# Fitting an antibody to a cyanobacterial HicB protein

This site asks a binder to cover oily side chains while satisfying the acidic ones around them. It lies on a HicB family protein from Cyanophyceae, where a helical face carrying phenylalanine, tyrosine and carboxylates adjoins a polar strand and loops. Burying hydrophobic surface generally pays, whereas burying an unpartnered charge costs energy.

Target: MLTYKGYTGNIEIDLDTGILFGRVLDIKDVITFQGQTVEEARQEFYNSIDDYLEFCEELGETPEQPLADQLTFQKTP

Starting antibody Fv, heavy and light variable domains: VH: QVQLQQSGAELMKPGASVKISCKATGYISRNFSIEWVKQRPGHGLEWIGEINIYYGNTHYNEKFKGKATFTADKSSNTAYMQLSSLTSEDSAVYYCARHLNFRGYGIDYWGQGTSVTVSS VL: DIKMTQSPSSMYASLGERVTITCKASQDIGDYLNWFQQKPGKSPKTLIYRADSLLDGVPSRFSGSGSGQDYSLTISSLEYEDMGIYYCLQSYDYPFTFGSGTKLEIK

This is the structural model for those sequences.
Amino acid sequence: MLTYKGYTGNIEIDLDTGILFGRVLDIKDVITFQGQTVEEARQEFYNSIDDYLEFCEELGETPEQPLADQLTFQKTP
Amino acid sequence: QVQLQQSGAELMKPGASVKISCKATGYISRNFSIEWVKQRPGHGLEWIGEINIYYGNTHYNEKFKGKATFTADKSSNTAYMQLSSLTSEDSAVYYCARHLNFRGYGIDYWGQGTSVTVSS
Amino acid sequence: DIKMTQSPSSMYASLGERVTITCKASQDIGDYLNWFQQKPGKSPKTLIYRADSLLDGVPSRFSGSGSGQDYSLTISSLEYEDMGIYYCLQSYDYPFTFGSGTKLEIK
């Protein structure tokens, strides 16, 4: 599990191509990344989050925060 | 500030091929695709397909498979569309546009268009 | 393919009138809907993204609404500069498809 600037992500392998594909978890926005190695995919995870944050600033929109904030004090799923 | 600069108008003979460029300046990232759109005179807009400049992933409208081929140069932030075996049906204005894969954003900026005219 | 049915195909309206243009999708498209304006000889210009969000620099008299299969673009008070052809686009599923366009003419 990857972490960066409060975001978390996972990586999966496409067994046909060997490409590592990932997405940011626990948000409605779709942020994805890919790489040919774990190190490359981790760097692309960082870069995709930075790109998302810069884009939100360009539009004047507030970036979505991970872990649905409305559930912050709840103990059950 | 995002700008999409397309190559200039082309006058072509039937059977030839043409390659249109779309250079993106300003903010372009891994989460954006370049869409290609056809507009014939007096007709609406038709989606040809898309390419992600960073990863090279493509999607084609089935109607244009065999007609259109997408490539990209990541180092220059330029997408290309090649149209092969040109006929008069290919005479149109072709647009590139930036597409954001984030939930529902879609297309936000358009290139100025490239006119392709195929003599009959 | 998802069909986008746009209505009307053309219309006349007077300055200051409220104008509404609709797009109906053949299935739920989850607010994956843009609205564009195209003036003669120009490229399309994006007005609305995500069904109801104005792109920066678009006049506030434009608004988008709808969900599921039914979407609308509204101009609250028509101005001369609003003449042109309006298109919707769904980007929910491949192939992406446009509405056929609405030509807006001012009396």

All structures and outcomes here are computed, and none has been tested experimentally. Antibody residues carry H: or L: and are numbered sequentially along each chain; unprefixed residues belong to the target. Each variant is built on, and compared with, the incumbent, the best design so far.

## 1. H:Leu100

Isoleucine in place of H:Leu100, in CDR-H3, is likely an improvement. Both pack against Phe55, but the pose shifts: H:Tyr27 leaves Phe55, and both it and H:Ser29 gain hydrogen bonds to the Asp51 side chain. Branching nearer the backbone may seat the loop differently. This variant becomes the incumbent.

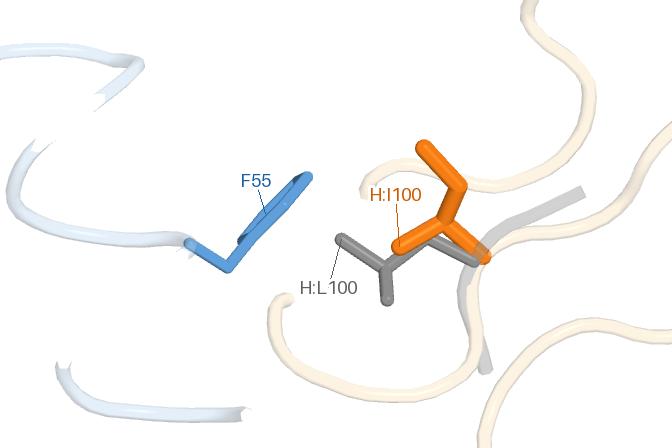
Isoleucine in place of H:Leu100 beside Phe55, with the old side chain gray, the new orange and target residues blue. Dashes in these pictures mark polar contacts in a single prediction; the text counts only contacts that most of the models share.

## 2. H:Tyr55

Taken on its own, phenylalanine in place of H:Tyr55, in CDR-H2, appears to disfavor binding. The ring still lies against Gln34 and Glu44, but the hydrogen bond to Glu44 disappears with the hydroxyl, suggesting that this carboxylate needs its partner.

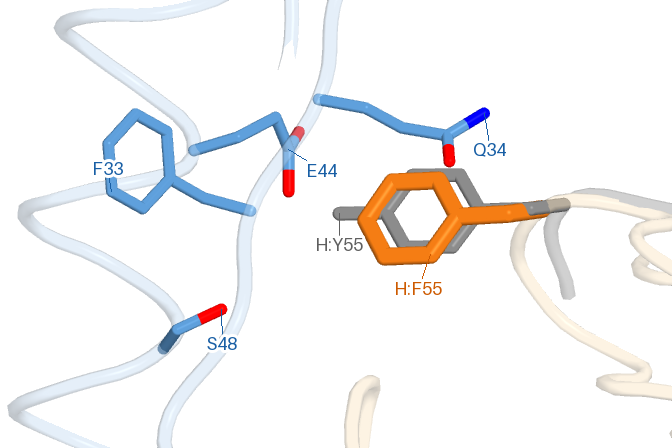
Phenylalanine in place of H:Tyr55, near Gln34 and Glu44.

## 3. H:Ser29 and H:Arg103

Arginine in place of H:Ser29 with threonine in place of H:Arg103 is thought to leave binding about unchanged. H:29, in CDR-H1, loses its hydrogen bond to Asp51. H:103, in CDR-H3, still touches Asp29 but forfeits salt bridges to Asp29 and Glu61, which may therefore contribute little. The incumbent stays.

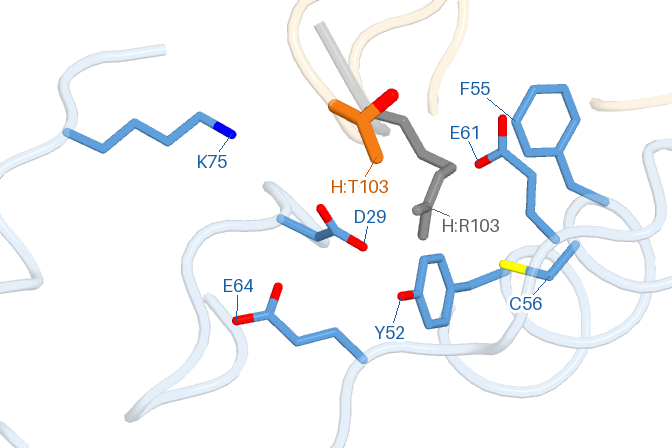
Threonine in place of H:Arg103, with Asp29, Phe55 and Glu61.

## 4. H:Asn57 and H:Asn101

Leucine in place of H:Asn57 plus alanine in place of H:Asn101 is likely a setback. The leucine trades a hydrogen bond to Gln34 for packing on Thr32, and the alanine settles against Val30. Lost polar contacts, including two elsewhere to Asp29 and Asp51, may outweigh the new packing.

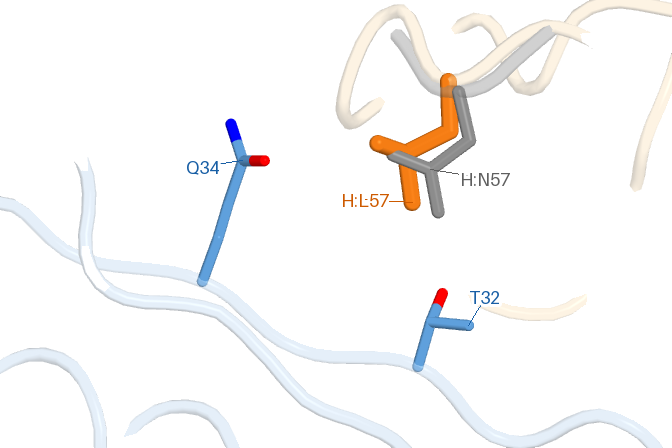
Leucine in place of H:Asn57 near Thr32 and Gln34, with the old binder overlaid on the new pose.

## 5. H:Ser29 and H:Asn31

Taken together, tyrosine in place of H:Ser29 and glycine in place of H:Asn31 appear to be binding-neutral. The tyrosine packs on Asp51 instead of hydrogen-bonding to it, and glycine removes only glancing contacts with Thr32 and Ser48. A new bond from the H:Arg30 backbone to Asp51 may compensate. Neither mutation is kept.

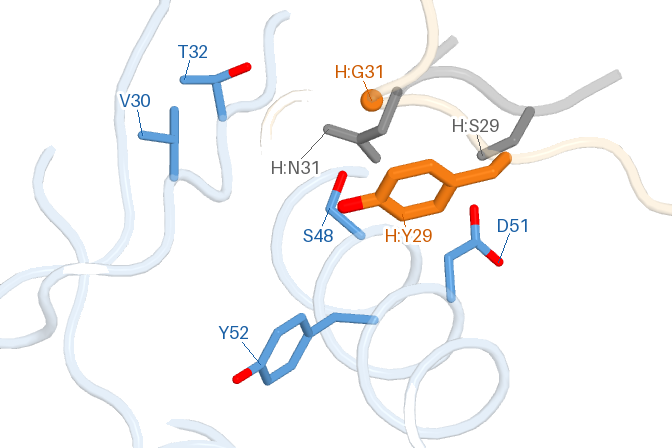
Tyrosine in place of H:Ser29 and glycine in place of H:Asn31, around Thr32, Ser48 and Asp51.

## 6. H:Tyr55 and H:Asn101

Arginine in place of H:Tyr55 with tryptophan in place of H:Asn101 is thought to leave the antibody less able to bind. The arginine hydrogen-bonds to Thr32 and Ser48 but abandons Glu44, while the tryptophan reaches Thr76. The new contacts may not repay that loss, though either mutation could be responsible.

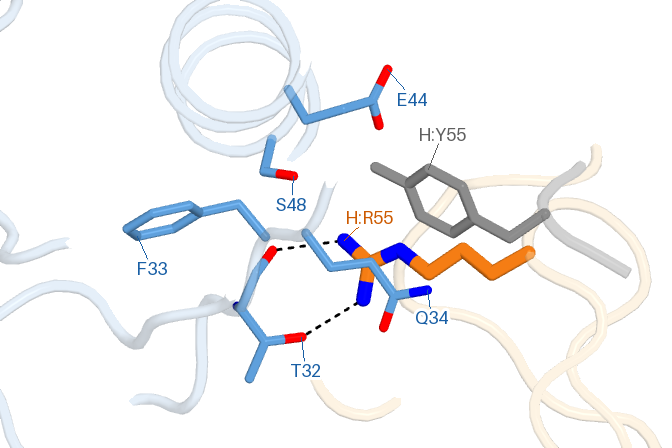
Arginine in place of H:Tyr55, among Thr32, Gln34, Glu44 and Ser48.

## 7. H:Tyr54 and H:Arg103

Phenylalanine in place of H:Tyr54 plus methionine in place of H:Arg103 is likely a wash. Either ring only grazes Glu44. Methionine rests against Lys28 and Asp29 without salt bridges, again suggesting that the arginine's charge is dispensable. The incumbent stands.

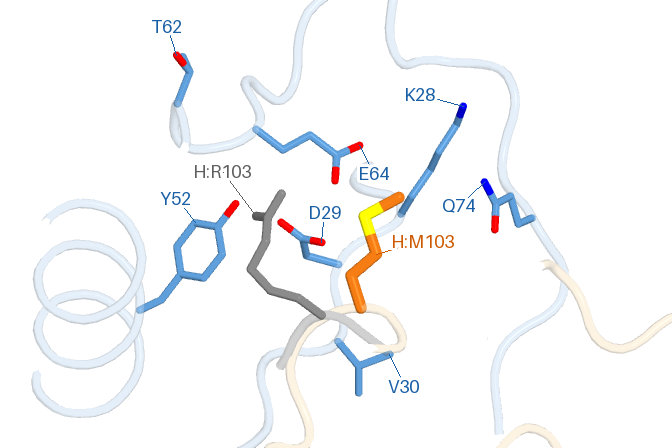
Methionine in place of H:Arg103, near Lys28 and Asp29.

## 8. H:Tyr55 and L:Tyr49

Together, histidine in place of H:Tyr55 and arginine in place of the framework residue L:Tyr49 appear to disfavor binding strongly. The tyrosines donated hydrogen bonds to Glu44 and Glu61, respectively. No reliable pose emerges without them, so contacts cannot apportion the blame.

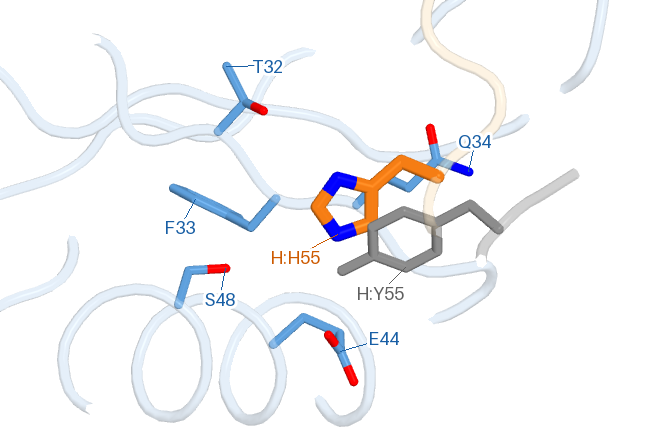
Histidine in place of H:Tyr55, shown with Gln34 and Glu44.

## 9. H:Asn31 and H:Asn57

Histidine in place of H:Asn31 with serine in place of H:Asn57 is thought to weaken binding. The larger histidine packs among Ile31, Ser48, Asp51 and Tyr52, but the serine loses Gln34, and H:Ser29 loses Asp51. Extra packing again seems a poor exchange for existing hydrogen bonds.

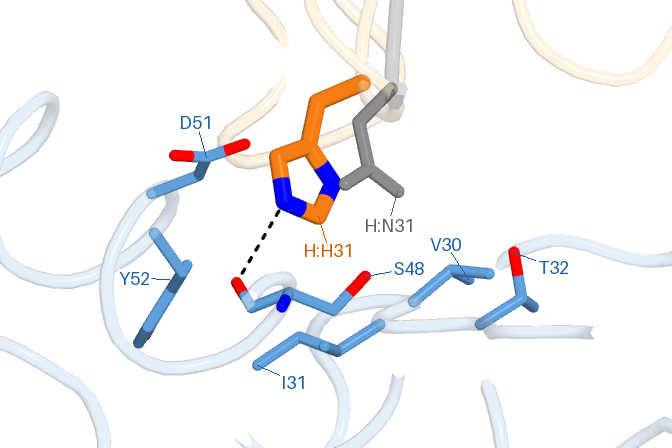
Histidine in place of H:Asn31, with Ile31, Ser48, Asp51 and Tyr52.

## 10. H:Arg103 and L:Tyr49

Leucine in place of H:Arg103 plus phenylalanine in place of L:Tyr49 is likely a step forward. Salt bridges give way to leucine packing against Phe55, Cys56 and Glu61, with a backbone hydrogen bond to Asp29. L:49 loses its bond to Glu61, and H:Asn101 now packs on Val30. A better hydrophobic fit is plausible, although neither mutation is tested alone. Both enter the incumbent.

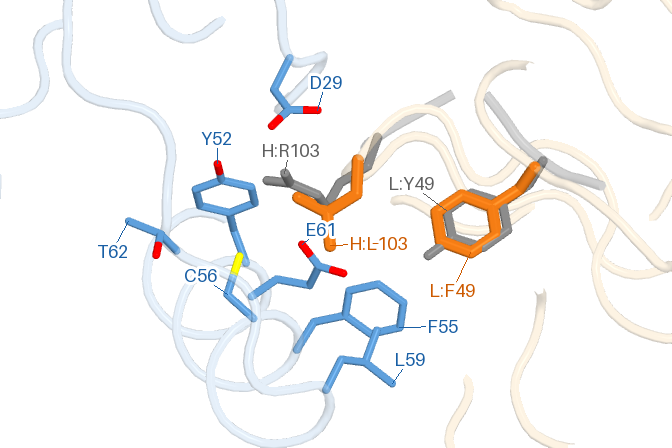
Leucine in place of H:Arg103 and phenylalanine in place of L:Tyr49, with Asp29, Phe55, Cys56 and Glu61.

## 11. H:Asn31

Taken on its own, histidine in place of H:Asn31 appears to disfavor binding. In the new incumbent, the asparagine hydrogen-bonds to Ser48 and to both backbone and side chain of Thr32. Histidine holds only Ser48, and some CDR-H3 packing slips, perhaps because the ring fits less well than the amide.

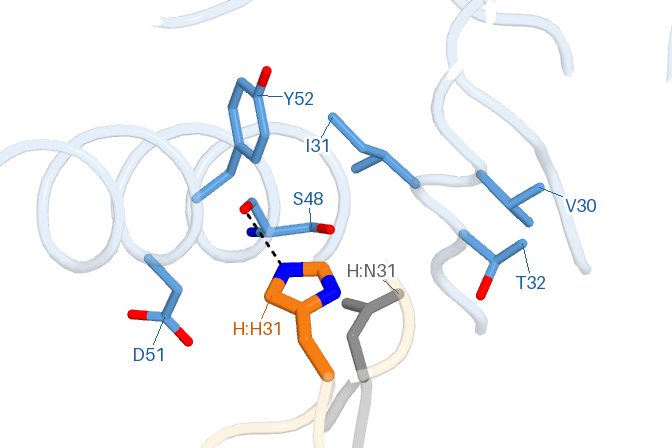
Histidine in place of H:Asn31, beside Thr32 and Ser48.

## 12. H:Ser29 and H:Tyr55

Histidine in place of H:Ser29 with serine in place of H:Tyr55 is thought to leave the antibody far less able to bind. The old residues hydrogen-bonded to Asp51 and Glu44; the variant has no dependable pose. Since H:29 has tolerated other changes, the missing tyrosine is the likelier cause.

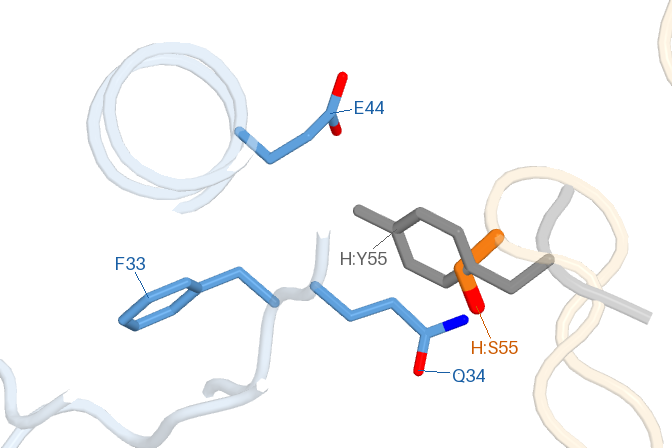
Serine in place of H:Tyr55, shown with Gln34 and Glu44.

## 13. H:Arg30 and L:Tyr32

Glycine in place of H:Arg30 plus methionine in place of L:Tyr32 is likely a major setback. Glycine cannot reproduce the salt bridges to Glu44 and Asp51; the pose shifts and H:Asn31 loses its hydrogen bonds. L:Tyr32 merely brushed Lys28 and Val30, and methionine makes no lasting contact, so suspicion falls on losing the arginine.

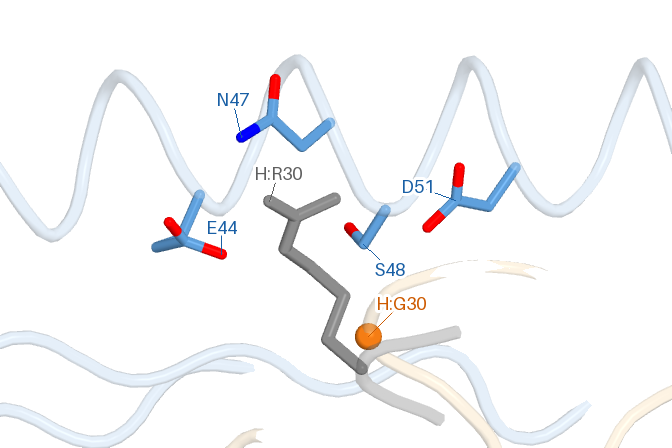
Glycine in place of H:Arg30, facing Glu44, Asn47 and Asp51.

## 14. H:Ile100 and H:Leu103

Together, proline in place of H:Ile100 and arginine in place of H:Leu103 appear to disfavor binding. Proline still meets Phe55, but the arginine lies against Lys28, giving up the leucine's contacts without regaining salt bridges. Lost packing or proline's backbone constraint could explain the decline.

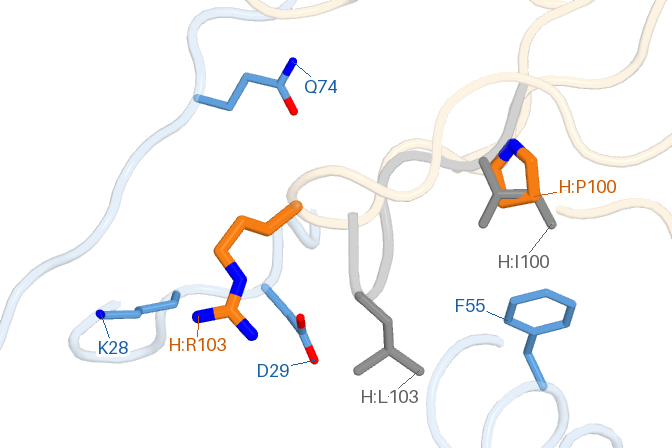
Proline in place of H:Ile100 and arginine in place of H:Leu103 near Lys28 and Phe55, with the old binder overlaid on the new pose.

## 15. H:Phe102

Proline in place of H:Phe102, in CDR-H3, is thought to weaken binding greatly. The aromatic ring spanned Ile31, Asp51, Tyr52 and Phe55; proline reaches only Tyr52, and H:Asn31 loses hydrogen bonds too. Proline probably leaves this patch underfilled and may also distort the loop.

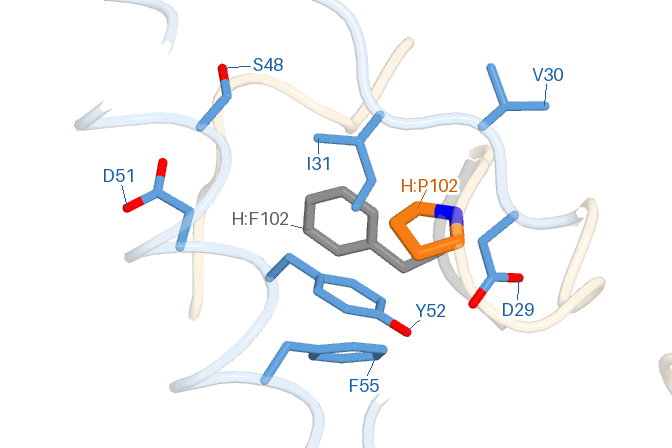
Proline in place of H:Phe102, amid Ile31, Asp51, Tyr52 and Phe55.

## 16. H:Asn31

Serine in place of H:Asn31 is likely a setback. The hydrogen bonds to Thr32 and Ser48 vanish, and no stable contact replaces them. Serine is polar, but apparently too short to bridge these residues.

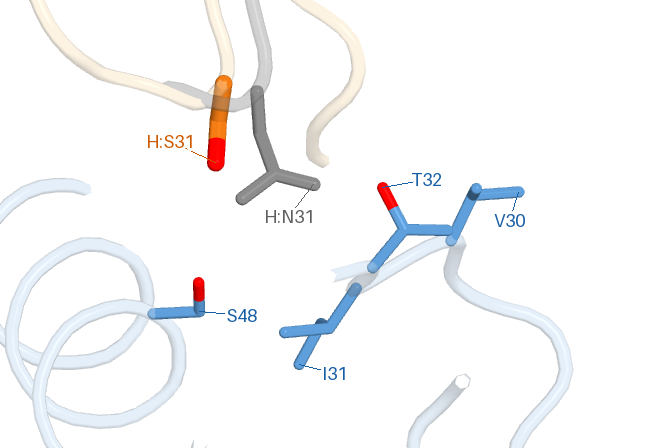
Serine in place of H:Asn31, near Thr32 and Ser48.

## 17. H:Ser29 and H:Tyr105

Together, lysine in place of H:Ser29 and arginine in place of H:Tyr105 appear to favor binding. The lysine gives up a hydrogen bond and only skims Asp51 and Glu54, while the arginine, in CDR-H3, preserves packing on Phe55 and Leu59. These contacts do not explain the gain, though added positive charge may suit the acidic surface. Both mutations are kept.

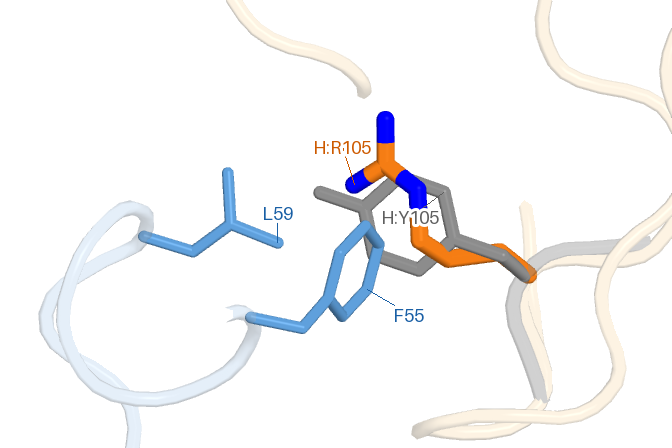
Arginine in place of H:Tyr105, against Phe55 and Leu59.

## What the predictions favor

The last variant is the best overall, carrying H:Lys29, H:Ile100, H:Leu103, H:Arg105 and L:Phe49. It is predicted to bind far better than the starting antibody, with moderate confidence in its modelled interface.

Final design: VH: QVQLQQSGAELMKPGASVKISCKATGYIKRNFSIEWVKQRPGHGLEWIGEINIYYGNTHYNEKFKGKATFTADKSSNTAYMQLSSLTSEDSAVYYCARHINFLGRGIDYWGQGTSVTVSS VL: DIKMTQSPSSMYASLGERVTITCKASQDIGDYLNWFQQKPGKSPKTLIFRADSLLDGVPSRFSGSGSGQDYSLTISSLEYEDMGIYYCLQSYDYPFTFGSGTKLEIK

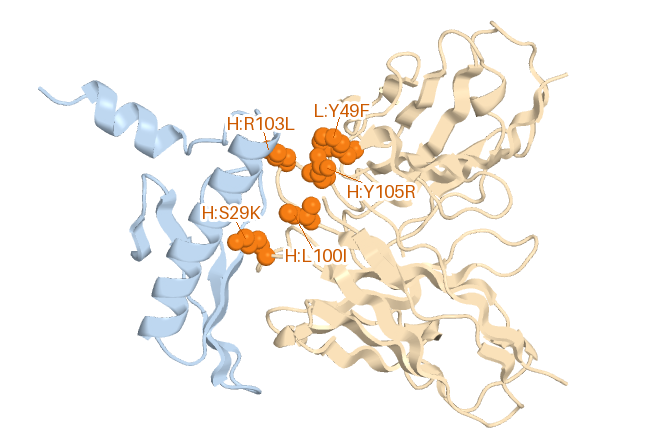
The final complex, with target pale blue, binder pale orange and mutated side chains as orange spheres.

The predictions favor hydrophobic cover around Phe55, supplied by the heavy chain: a large aromatic at H:102, isoleucine at H:100 and leucine at H:103, with H:Phe32 and H:Arg105 alongside.

On the polar side, they favor side chains with the reach to join several target groups. H:Arg30 pairs with Glu44 and Asp51, H:Asn31 links Thr32 and Ser48, and H:Tyr55 lies on Gln34 while bonding to Glu44. H:Asn57 also bonds to Gln34, although it and H:Arg30 are changed only in double mutants. H:29 is more permissive.

The modelled results argue against replacing H:Tyr55, putting proline at H:102, or disturbing H:Asn31 once its hydrogen bonds have formed. They also caution against pairing every carboxylate: this target seems to want salt bridges at Glu44 and Asp51, but close packing near Asp29 and Glu61.